# Mutating an antibody Fv against a BrnT family toxin

The target is a BrnT family toxin from Sphingobium fuliginis.

Target sequence: MEVESDPAKDATNIAKHGVSLQAAERFDWDTALVVEDDRFDYGEMRFYAVGYIGDRLHTLIYADGSHEDAVRAISLWPSTRAEVKRYEA

Starting Fv, with its heavy chain (HC) and light chain (LC) each numbered sequentially: VH: QVQLVESGGGVVQPGRSLRLSCAASGFTFSKYGMHWVRQAPGKGLEWVAVMFFDESQKDYVDSVKGRFTISRDNSKNTLYLQMNRLRAEDTAVYYCARNSAGGDDDYDYDKDYGMAVWGQGTTVTVSS VL: DIQMTQSPSSLSASVGDRVTITCRASQGIYVFLGWYQQKPGKAPKRLIYATDELDSGVPSRFSGSGSGTEFTLTISSVQPEDFVTYYCLQGRGTSQTFGGGTKVEIK

Backbone model:
């Protein structure tokens, strides 16, 4: 899975969450929990995913990328305790 | 400093209309979704409506659908609630509140979401 | 709409007591639950977002837990300023729902 991202959003994500959006290239899609992110109508379908990057769970907001084998990473953070508990339940 | 100030409340008879305003300052208004929340005397909080930052999306609690219209004017940093066909049960303090998420071009809502900033409210009384 | 059942509607406590307030959602809301405090005559103030993330400046005696449909606000040692009303808010989707509120009263 190819990860696309906006450099300005990557800089913002690093400042807010201490994680580069490029780290999503190592996201474990096979074991991820993915739901539609419908907290807001973004004008596109967005997804809320919890999955491993290495041995730590991370939460990724993403949309479809520019082509079939790509996703566009929008926000990424180390999963909160509540998100980890939900994943492990 | 971030501030929301509601106005336009008053005493009106059932069936009449009011328009509430919420003036925003201290932040980039156009990047944030906005809510109306009301509280009837002696009662709990009730969410009323949301308008997201680009006006592409709004939603309402069922009891006001078809009667209330949320809108915004980003050039005036102002949120509005048009309240038509008012009923006695619409009597409440009306607060405006800002979503906490915002601040980038892609309209992201990350883990920090909800209503982080509140006004002090404006009172609407609907009585005969 | 997702309904939120908050309990108890009121409780009595002494300063220093542990206080627990519960909200139950009518369907799964993942972690999209916040807690709000309201003092008499004042606007609400957010305490917690995303189930267990403390808002800036909120004392560490406040904590949240839960997931899915059942959520809890805990005040580990209630202080004089905490004898006010608390609400949960679900944010799963565009519409929002407050719980009915819990008034915490001094014994």
């Amino acid at each position: 899975m190819e990860v696309e991202s906006d450099p300005a959003k990557d800089a913002t994500n690093i400042a807010k969450h201490g994680v580069s959006l490029q780290a999503a290239e190592r996201f474990d899609w096979d074991t991820a929990l993915v739901v539609e992110d419908d907290r807001f109508d973004y004008g596109e379908m967005r997804f809320y995913a919890v999955g491993y990057i290495g041995d730590r769970l991370h939460t990724l907001i993403y949309a479809d990328g520019s082509h079939e084998d790509a996703v566009r990473a929008i926000s990424l953070w180390p999963s909160t305790r509540a998100e980890v508990k939900r994943y492990e339940a | 400093q971030v501030q929301l100030v509601e106005s336009g409340g008053g005493v009106v008879q059932p069936g009449r209309s009011l328009r509430l305003s919420c003036a925003a300052s201290g932040f980039t208004f156009s990047k944030y979704g906005m809510h109306w929340v009301r509280q009837a005397p002696g009662k709990g909080l009730e969410w009323v409506a949301v308008m997201f930052f680009d006006e592409s999306q709004k939603d309402y609690v069922d009891s006001v659908k078809g009667r209330f219209t949320i809108s915004r004017d980003n050039s005036k940093n102002t949120l509005y609630l048009q309240m038509n066909r008012l009923r006695a049960e619409d009597t409440a303090v009306y607060y405006c509140a800002r979503n906490s998420a915002g601040g980038d071009d892609d309209y992201d809502y990350d883990k920090d979401y909800g209503m982080a900033v509140w006004g002090q409210g404006t009172t609407v009384t609907v009585s005969s | 709409d997702i309904q939120m059942t908050q309990s108890p509607s009121s409780l009595s406590a002494s300063v220093g007591d542990r206080v627990t307030i519960t909200c139950r959602a009518s369907q799964g809301i993942y972690v999209f639950l916040g807690w709000y405090q309201q003092k008499p005559g004042k606007a609400p103030k957010r305490l917690i977002y995303a189930t267990d993330e403390l808002d800036s400046g909120v004392p560490s005696r406040f904590s949240g837990s839960g997931s899915g449909t059942e959520f809890t606000l805990t005040i580990s040692s209630v202080q004089p300023e905490d004898f006010v009303t608390y609400y949960c808010l679900q944010g799963r989707g565009t519409s929002q729902t407050f719980g009915g509120g819990t008034k915490v009263e001094i014994k």

All structures and changes in binding described here are computed predictions that no experiment has confirmed.

## Step 1: LC T94->N

LC T94->N, in CDR-L3, leaves predicted affinity essentially unchanged. The threonine only grazes target D38, R39 and F40, whereas the asparagine hydrogen-bonds to the backbone of target D41. Meanwhile, HC F53 stops packing against target F40, so gain and loss may cancel. The starting design remains the parent, on which further mutations are made.

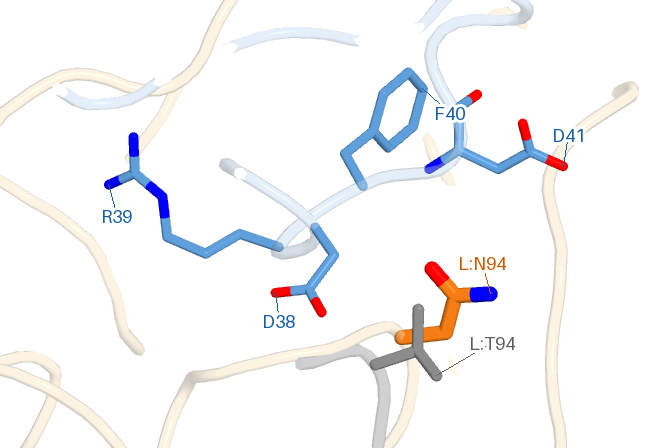
LC T94->N beside target D38, R39, F40 and D41, with the old side chain gray, the new one orange and target residues blue. These views use one predicted model apiece and draw its polar contacts as dashes; some don't hold up in repeat predictions, and the text doesn't count them.

## Step 2: HC D54->N and LC D52->L

With HC D54->N in CDR-H2 and LC D52->L in CDR-L2, the Fv is predicted to bind worse. LC D52 forms a salt bridge with R81 and a hydrogen bond to the backbone of A82, both in a target helix. Leucine rests against target R81, A82 and K85 but can make neither polar interaction, a plausible cost. The HC mutation also gives up a faint contact with target F40. Neither is kept.

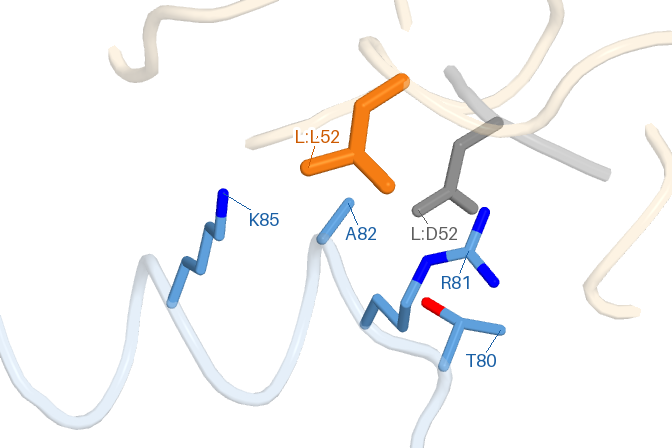
LC D52->L beside target T80, R81, A82 and K85.

## Step 3: HC F52->Y and LC V31->N

HC F52->Y in CDR-H2 and LC V31->N in CDR-L1 give much lower predicted affinity. In the parent, HC F52 lies against target F40, and LC V31 against target A82 and E83. Adding polar groups to these packing sites may be unfavorable, but the variant cannot be placed reliably on the target, so its contacts are unknown. The parent stands.

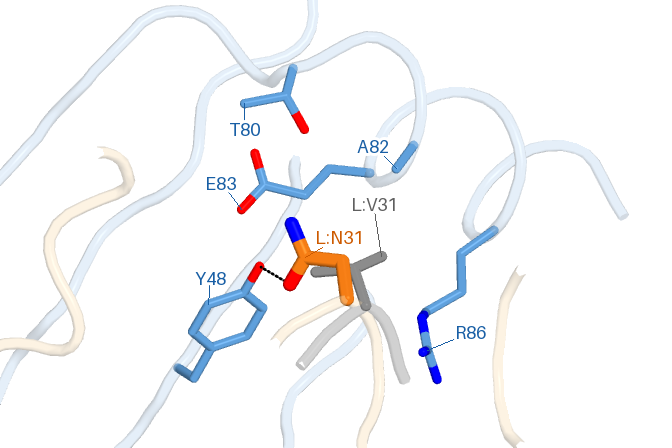
LC V31->N with target Y48, T80, A82, E83 and R86.

## Step 4: HC F52->W, HC A101->G and LC Y30->F

This step combines HC F52->W in CDR-H2, HC A101->G in CDR-H3 and LC Y30->F in CDR-L1, and the modelled interface improves. Tryptophan meets target F40 with a broader ring system. LC F30 keeps the tyrosine's contacts with target V35 and R86 and adds Y48, suggesting that this partly hydrophobic patch suits a ring without a hydroxyl. HC 101 has no lasting target contact before or after. The contributions cannot be separated, and all three mutations enter the parent.

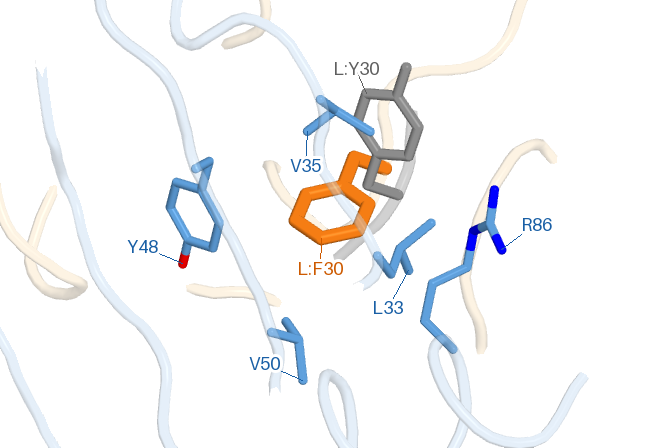
LC Y30->F among target L33, V35, Y48, V50 and R86.

## Step 5: HC D106->T, LC F30->Y and LC G91->R

After HC D106->T in CDR-H3, LC F30->Y in CDR-L1 and LC G91->R in CDR-L3, the modelled interface deteriorates. Threonine cannot maintain the salt bridge from HC D106 to target K9, and the restored LC tyrosine loses the packing with target Y48. Either loss could matter. LC 91 still only skims target R39, while HC Y109 gains contact with target Y42. The set is discarded.

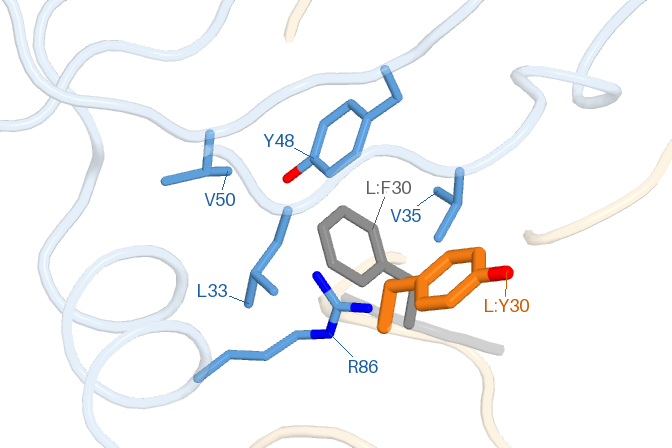
LC F30->Y among target L33, V35, Y48, V50 and R86.

## Step 6: HC D104->Y and LC R92->K

Pairing HC D104->Y in CDR-H3 with LC R92->K in CDR-L3 lowers predicted affinity. Lysine preserves the salt bridge to target D38, and neither residue at HC 104 engages the target consistently. HC Q57 does come away from target F40, but contacts at the mutated sites do not explain the result. The parent is retained.

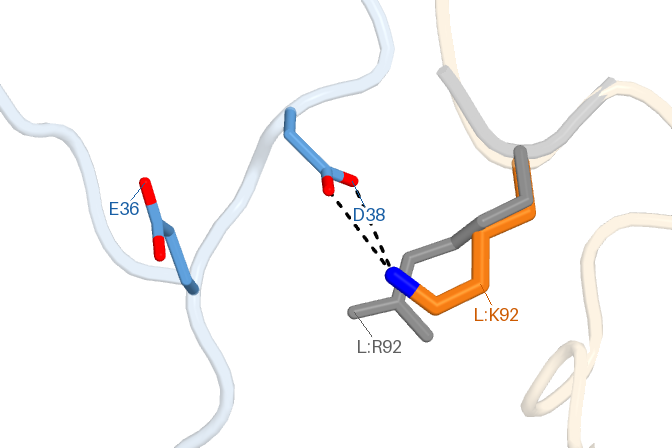
LC R92->K next to target E36 and D38.

## Step 7: HC Y113->F

A variant with HC Y113->F, in CDR-H3, is predicted to bind about as well as the parent. Without its hydroxyl, the ring largely withdraws from target R39. Elsewhere, HC Y109 picks up target Y42 and LC R92 hydrogen-bonds to the backbone of target E36, perhaps compensating. The mutation is not carried forward.

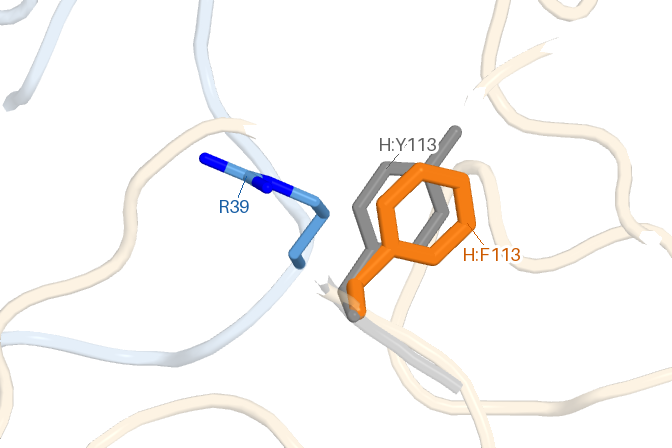
HC Y113->F next to target R39.

## Step 8: HC Q57->K and LC G91->Q

With HC Q57->K in CDR-H2 and LC G91->Q in CDR-L3, predicted affinity is higher. Lysine still lies against target F40 and D41, and although this model lacks the glutamine's hydrogen bond to the D41 backbone, a positive charge plausibly suits that acidic loop. LC 91 remains in marginal contact with target R39.

Neighboring contacts shift too: HC Y113 and LC R92 gain hydrogen bonds to the target backbone at R39 and E36, respectively, and HC Y109 trades target R39 for Y42. Either mutation could be responsible, and both join the parent.

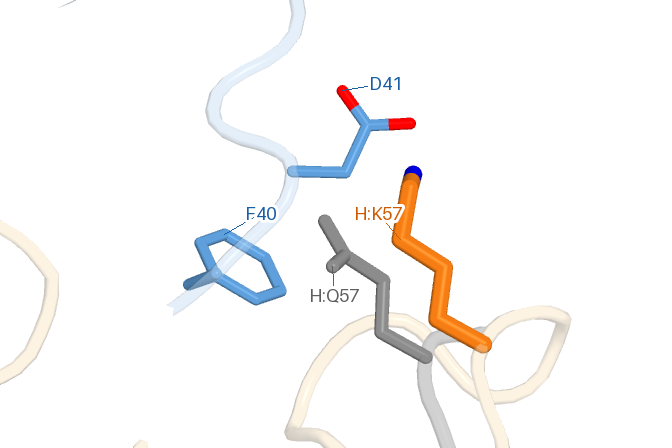
HC Q57->K beside target F40 and D41.

## Step 9: HC D108->N, HC Y113->W and LC A50->R

HC D108->N and HC Y113->W in CDR-H3, together with LC A50->R in CDR-L2, make the modelled interface deteriorate sharply. HC D108 forms salt bridges with target K9 and R46 and touches I74, whereas neutral asparagine holds none of these. Tryptophan stays against target R39 but loses the tyrosine's bond to its backbone. The new LC arginine merely brushes target Y48, T80, A82 and E83.

HC Y109 also leaves target F40, and the HC D110 backbone loses its bond to target R39, suggesting a wider disturbance of CDR-H3. All three mutations are dropped.

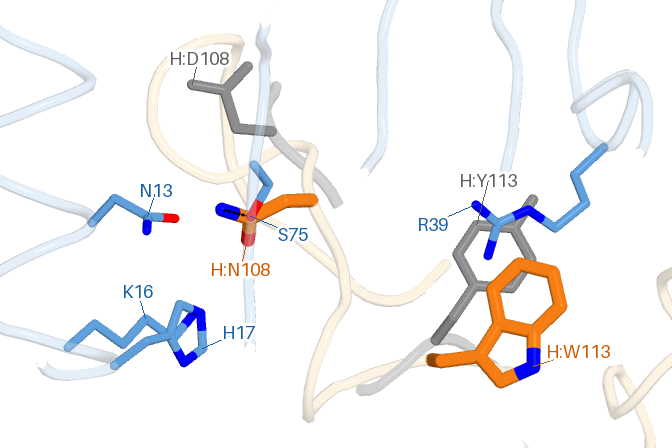
HC D108->N and HC Y113->W with target N13, K16, H17, R39 and S75, the old binder superimposed on the new pose.

## Step 10: LC E53->Q

LC E53->Q, in CDR-L2, yields an Fv that is predicted to bind better. Both side chains rest on target T80, so the direct contact does not explain the gain. Removing a negative charge may help near target E83, and elsewhere HC Y107 now packs against target F40. Whatever the mechanism, the effect belongs to this single mutation, and the variant becomes the parent.

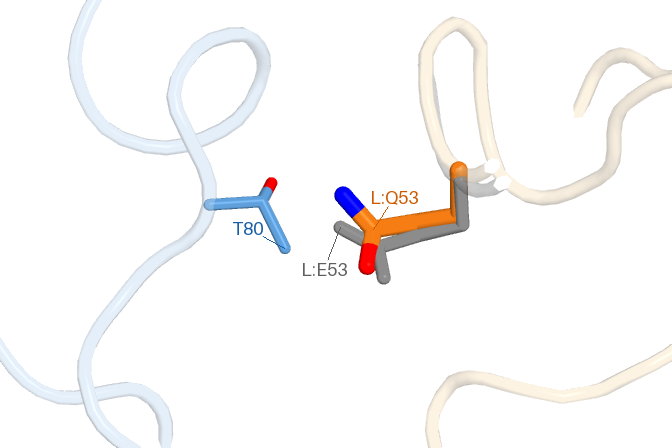
LC E53->Q next to target T80.

## Step 11: HC Y107->F, LC T51->N and LC R92->P

Combining HC Y107->F in CDR-H3, LC T51->N in CDR-L2 and LC R92->P in CDR-L3 leaves predicted affinity far lower. HC 107 keeps its packing with target F40 but loses its backbone hydrogen bond to target R46. LC 51 touches target A82 either way. Proline gives up the arginine's bond to the target E36 backbone and may reshape CDR-L3. New contacts, including a backbone bond between LC G93 and target D38, apparently fail to compensate. The parent stays.

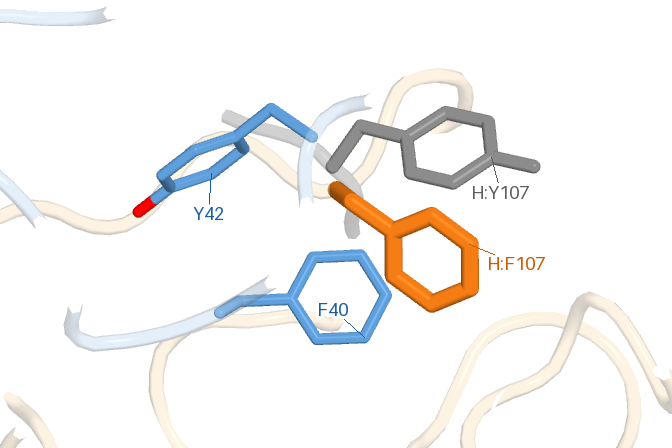
HC Y107->F beside target F40 and Y42.

## Step 12: LC Q53->V, LC R92->I and LC G93->F

The Fv carrying LC Q53->V in CDR-L2 plus LC R92->I and LC G93->F in CDR-L3 is predicted to bind much worse. Valine scarcely reaches target T80, isoleucine loses the hydrogen bond to the target E36 backbone, and phenylalanine settles against target D38. Hydrophobic side chains are probably a poor match for these polar sites, though no single mutation can be blamed. None is adopted.

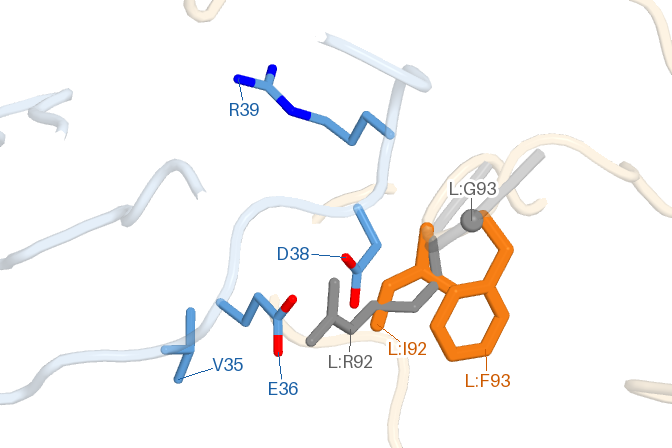
LC R92->I and LC G93->F with target V35, E36, D38 and R39.

## Step 13: LC V31->I

LC V31->I, in CDR-L1, makes no appreciable difference to predicted affinity. The larger side chain keeps target A82 but no longer packs against E83. A salt bridge from HC K57 to target D41, present in the current parent, disappears, as does the HC Y107 backbone bond to target R46. The contacts do not show why these losses cost so little. Valine is retained.

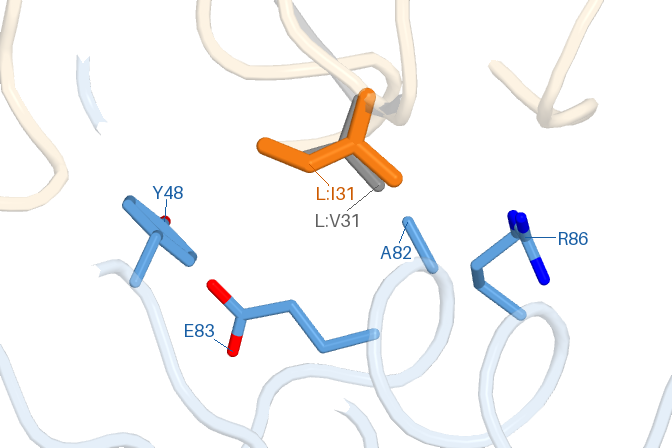
LC V31->I among target Y48, A82, E83 and R86.

## Step 14: HC G33->F

With HC G33->F in CDR-H1, the modelled interface deteriorates severely. Glycine makes no stable target contact, while phenylalanine reaches target F40. HC N99 also gains that residue, and HC W52 gains target D41. However, HC Y107 loses its hold on target F40 and R46, and HC K57 its bond to the target D41 backbone. The ring probably crowds an already occupied site, so new contacts need not mean a better fit. Glycine stays.

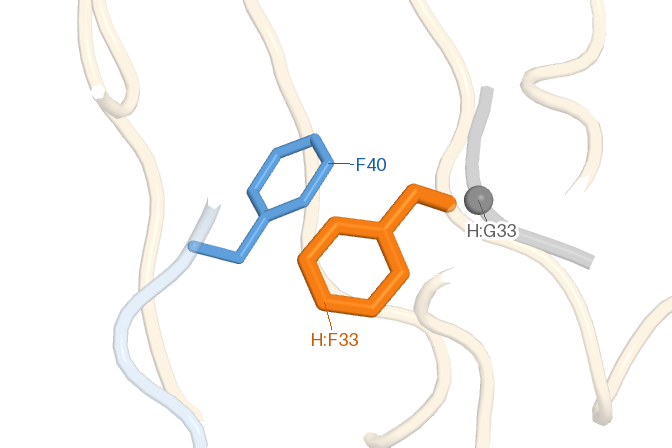
HC G33->F next to target F40.

## Step 15: HC Y109->R and LC T94->N

HC Y109->R in CDR-H3 and LC T94->N in CDR-L3 together lower predicted affinity. Arginine keeps the tyrosine's contact with target F40 but not Y42, and HC D108 loses its packing against target K9. LC 94 stays at the fringe of the target D38 to D41 loop. Because LC T94->N is neutral in step 1, albeit on an earlier parent, the missing aromatic ring is the likelier cause. The pair is set aside.

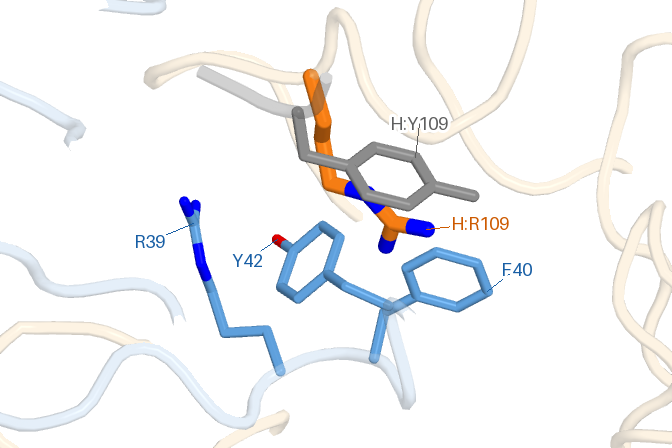
HC Y109->R beside target R39, F40 and Y42.

## Step 16: HC D110->W, LC F32->Y and LC R92->I

Given HC D110->W in CDR-H3, LC F32->Y in CDR-L1 and LC R92->I in CDR-L3, the Fv is predicted to bind far worse. No dependable bound structure emerges, so only the parent offers clues. There, HC D110 forms a salt bridge with target K16, hydrogen-bonds to H17 and rests against W77, while its backbone bonds to target R39. Bulky, uncharged tryptophan is unlikely to preserve that network. The other mutations put at risk the packing of LC F32 with target R39 and Y48, and the bond from LC R92 to target E36. The parent is unchanged.

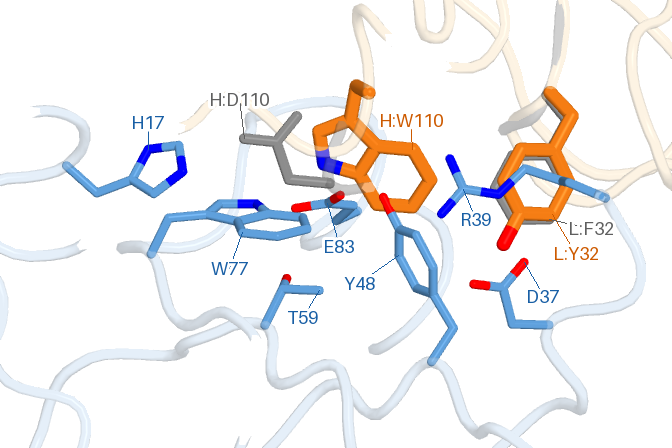
HC D110->W and LC F32->Y with target H17, D37, R39, Y48, T59, W77 and E83, the variant superimposed on the parent's pose.

## Step 17: LC V31->M, LC D52->M and LC R92->A

LC V31->M, LC D52->M and LC R92->A, one in each LC CDR, result in much lower predicted affinity. The methionines preserve packing against the target helix, but LC 52 loses its hydrogen bond to the target A82 backbone, and alanine cannot bond to target E36 as arginine does. HC Y107 also lets go of target F40 and R46, and framework residue LC S67 of target R86. As in step 2, packing seems a poor substitute for polar contacts. These mutations are not kept.

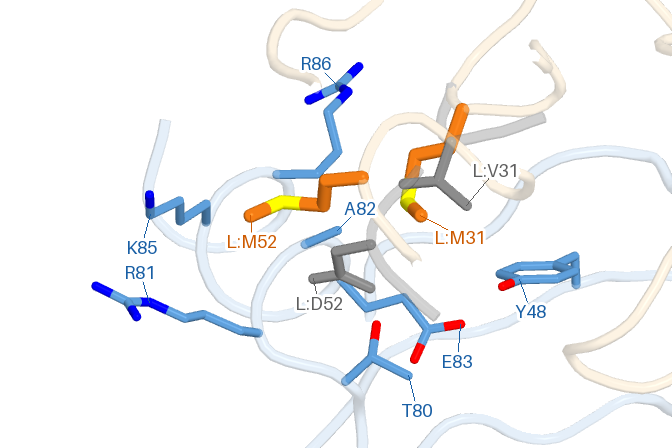
LC V31->M and LC D52->M with target Y48, T80, R81, A82, E83, K85 and R86.

## The resulting design

The best design is the parent established in step 10, carrying HC F52->W, HC Q57->K, HC A101->G, LC Y30->F, LC E53->Q and LC G91->Q. It is predicted to bind far better than the starting Fv, and its interface is modelled with confidence.

Final sequence: VH: QVQLVESGGGVVQPGRSLRLSCAASGFTFSKYGMHWVRQAPGKGLEWVAVMWFDESKKDYVDSVKGRFTISRDNSKNTLYLQMNRLRAEDTAVYYCARNSGGGDDDYDYDKDYGMAVWGQGTTVTVSS VL: DIQMTQSPSSLSASVGDRVTITCRASQGIFVFLGWYQQKPGKAPKRLIYATDQLDSGVPSRFSGSGSGTEFTLTISSVQPEDFVTYYCLQQRGTSQTFGGGTKVEIK

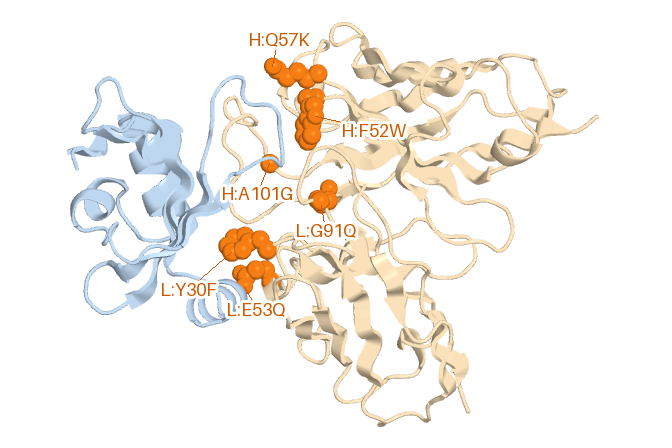
The whole final complex, with the target pale blue, the binder pale orange and side chains that differ from the start as orange spheres.

## What this target wants from a binder

Around the target loop from D38 to Y42, the predictions favor aromatic packing with polar support. HC W52, HC Y107 and HC Y109 surround target F40, while HC Y113 and LC F32 lie against target R39. Basic residues suit the acidic flanks, with HC K57 at target D41 and LC R92 at the target E36 backbone. Every replacement of LC R92 accompanies lower predicted affinity, although none is tested alone.

Opposite the target's basic residues, the models favor aspartates in CDR-H3: HC D108 for target K9 and R46, and HC D110 for target K16 and H17. This evidence also comes from combined mutations.

Along the target's strands and C-terminal helix, they favor phenylalanine at LC 30 against target V35, Y48 and R86, valine or isoleucine at LC 31, and a hydrogen-bonding aspartate at LC 52. At LC 53, beside target T80, glutamine in place of glutamate is the only predicted gain traced to a single mutation.

The predictions argue against bulk at HC 33, against removing the CDR-H3 salt bridges or the ring of HC Y109, and against trading hydrogen-bonding side chains at LC 52 and LC 92 for hydrophobic ones.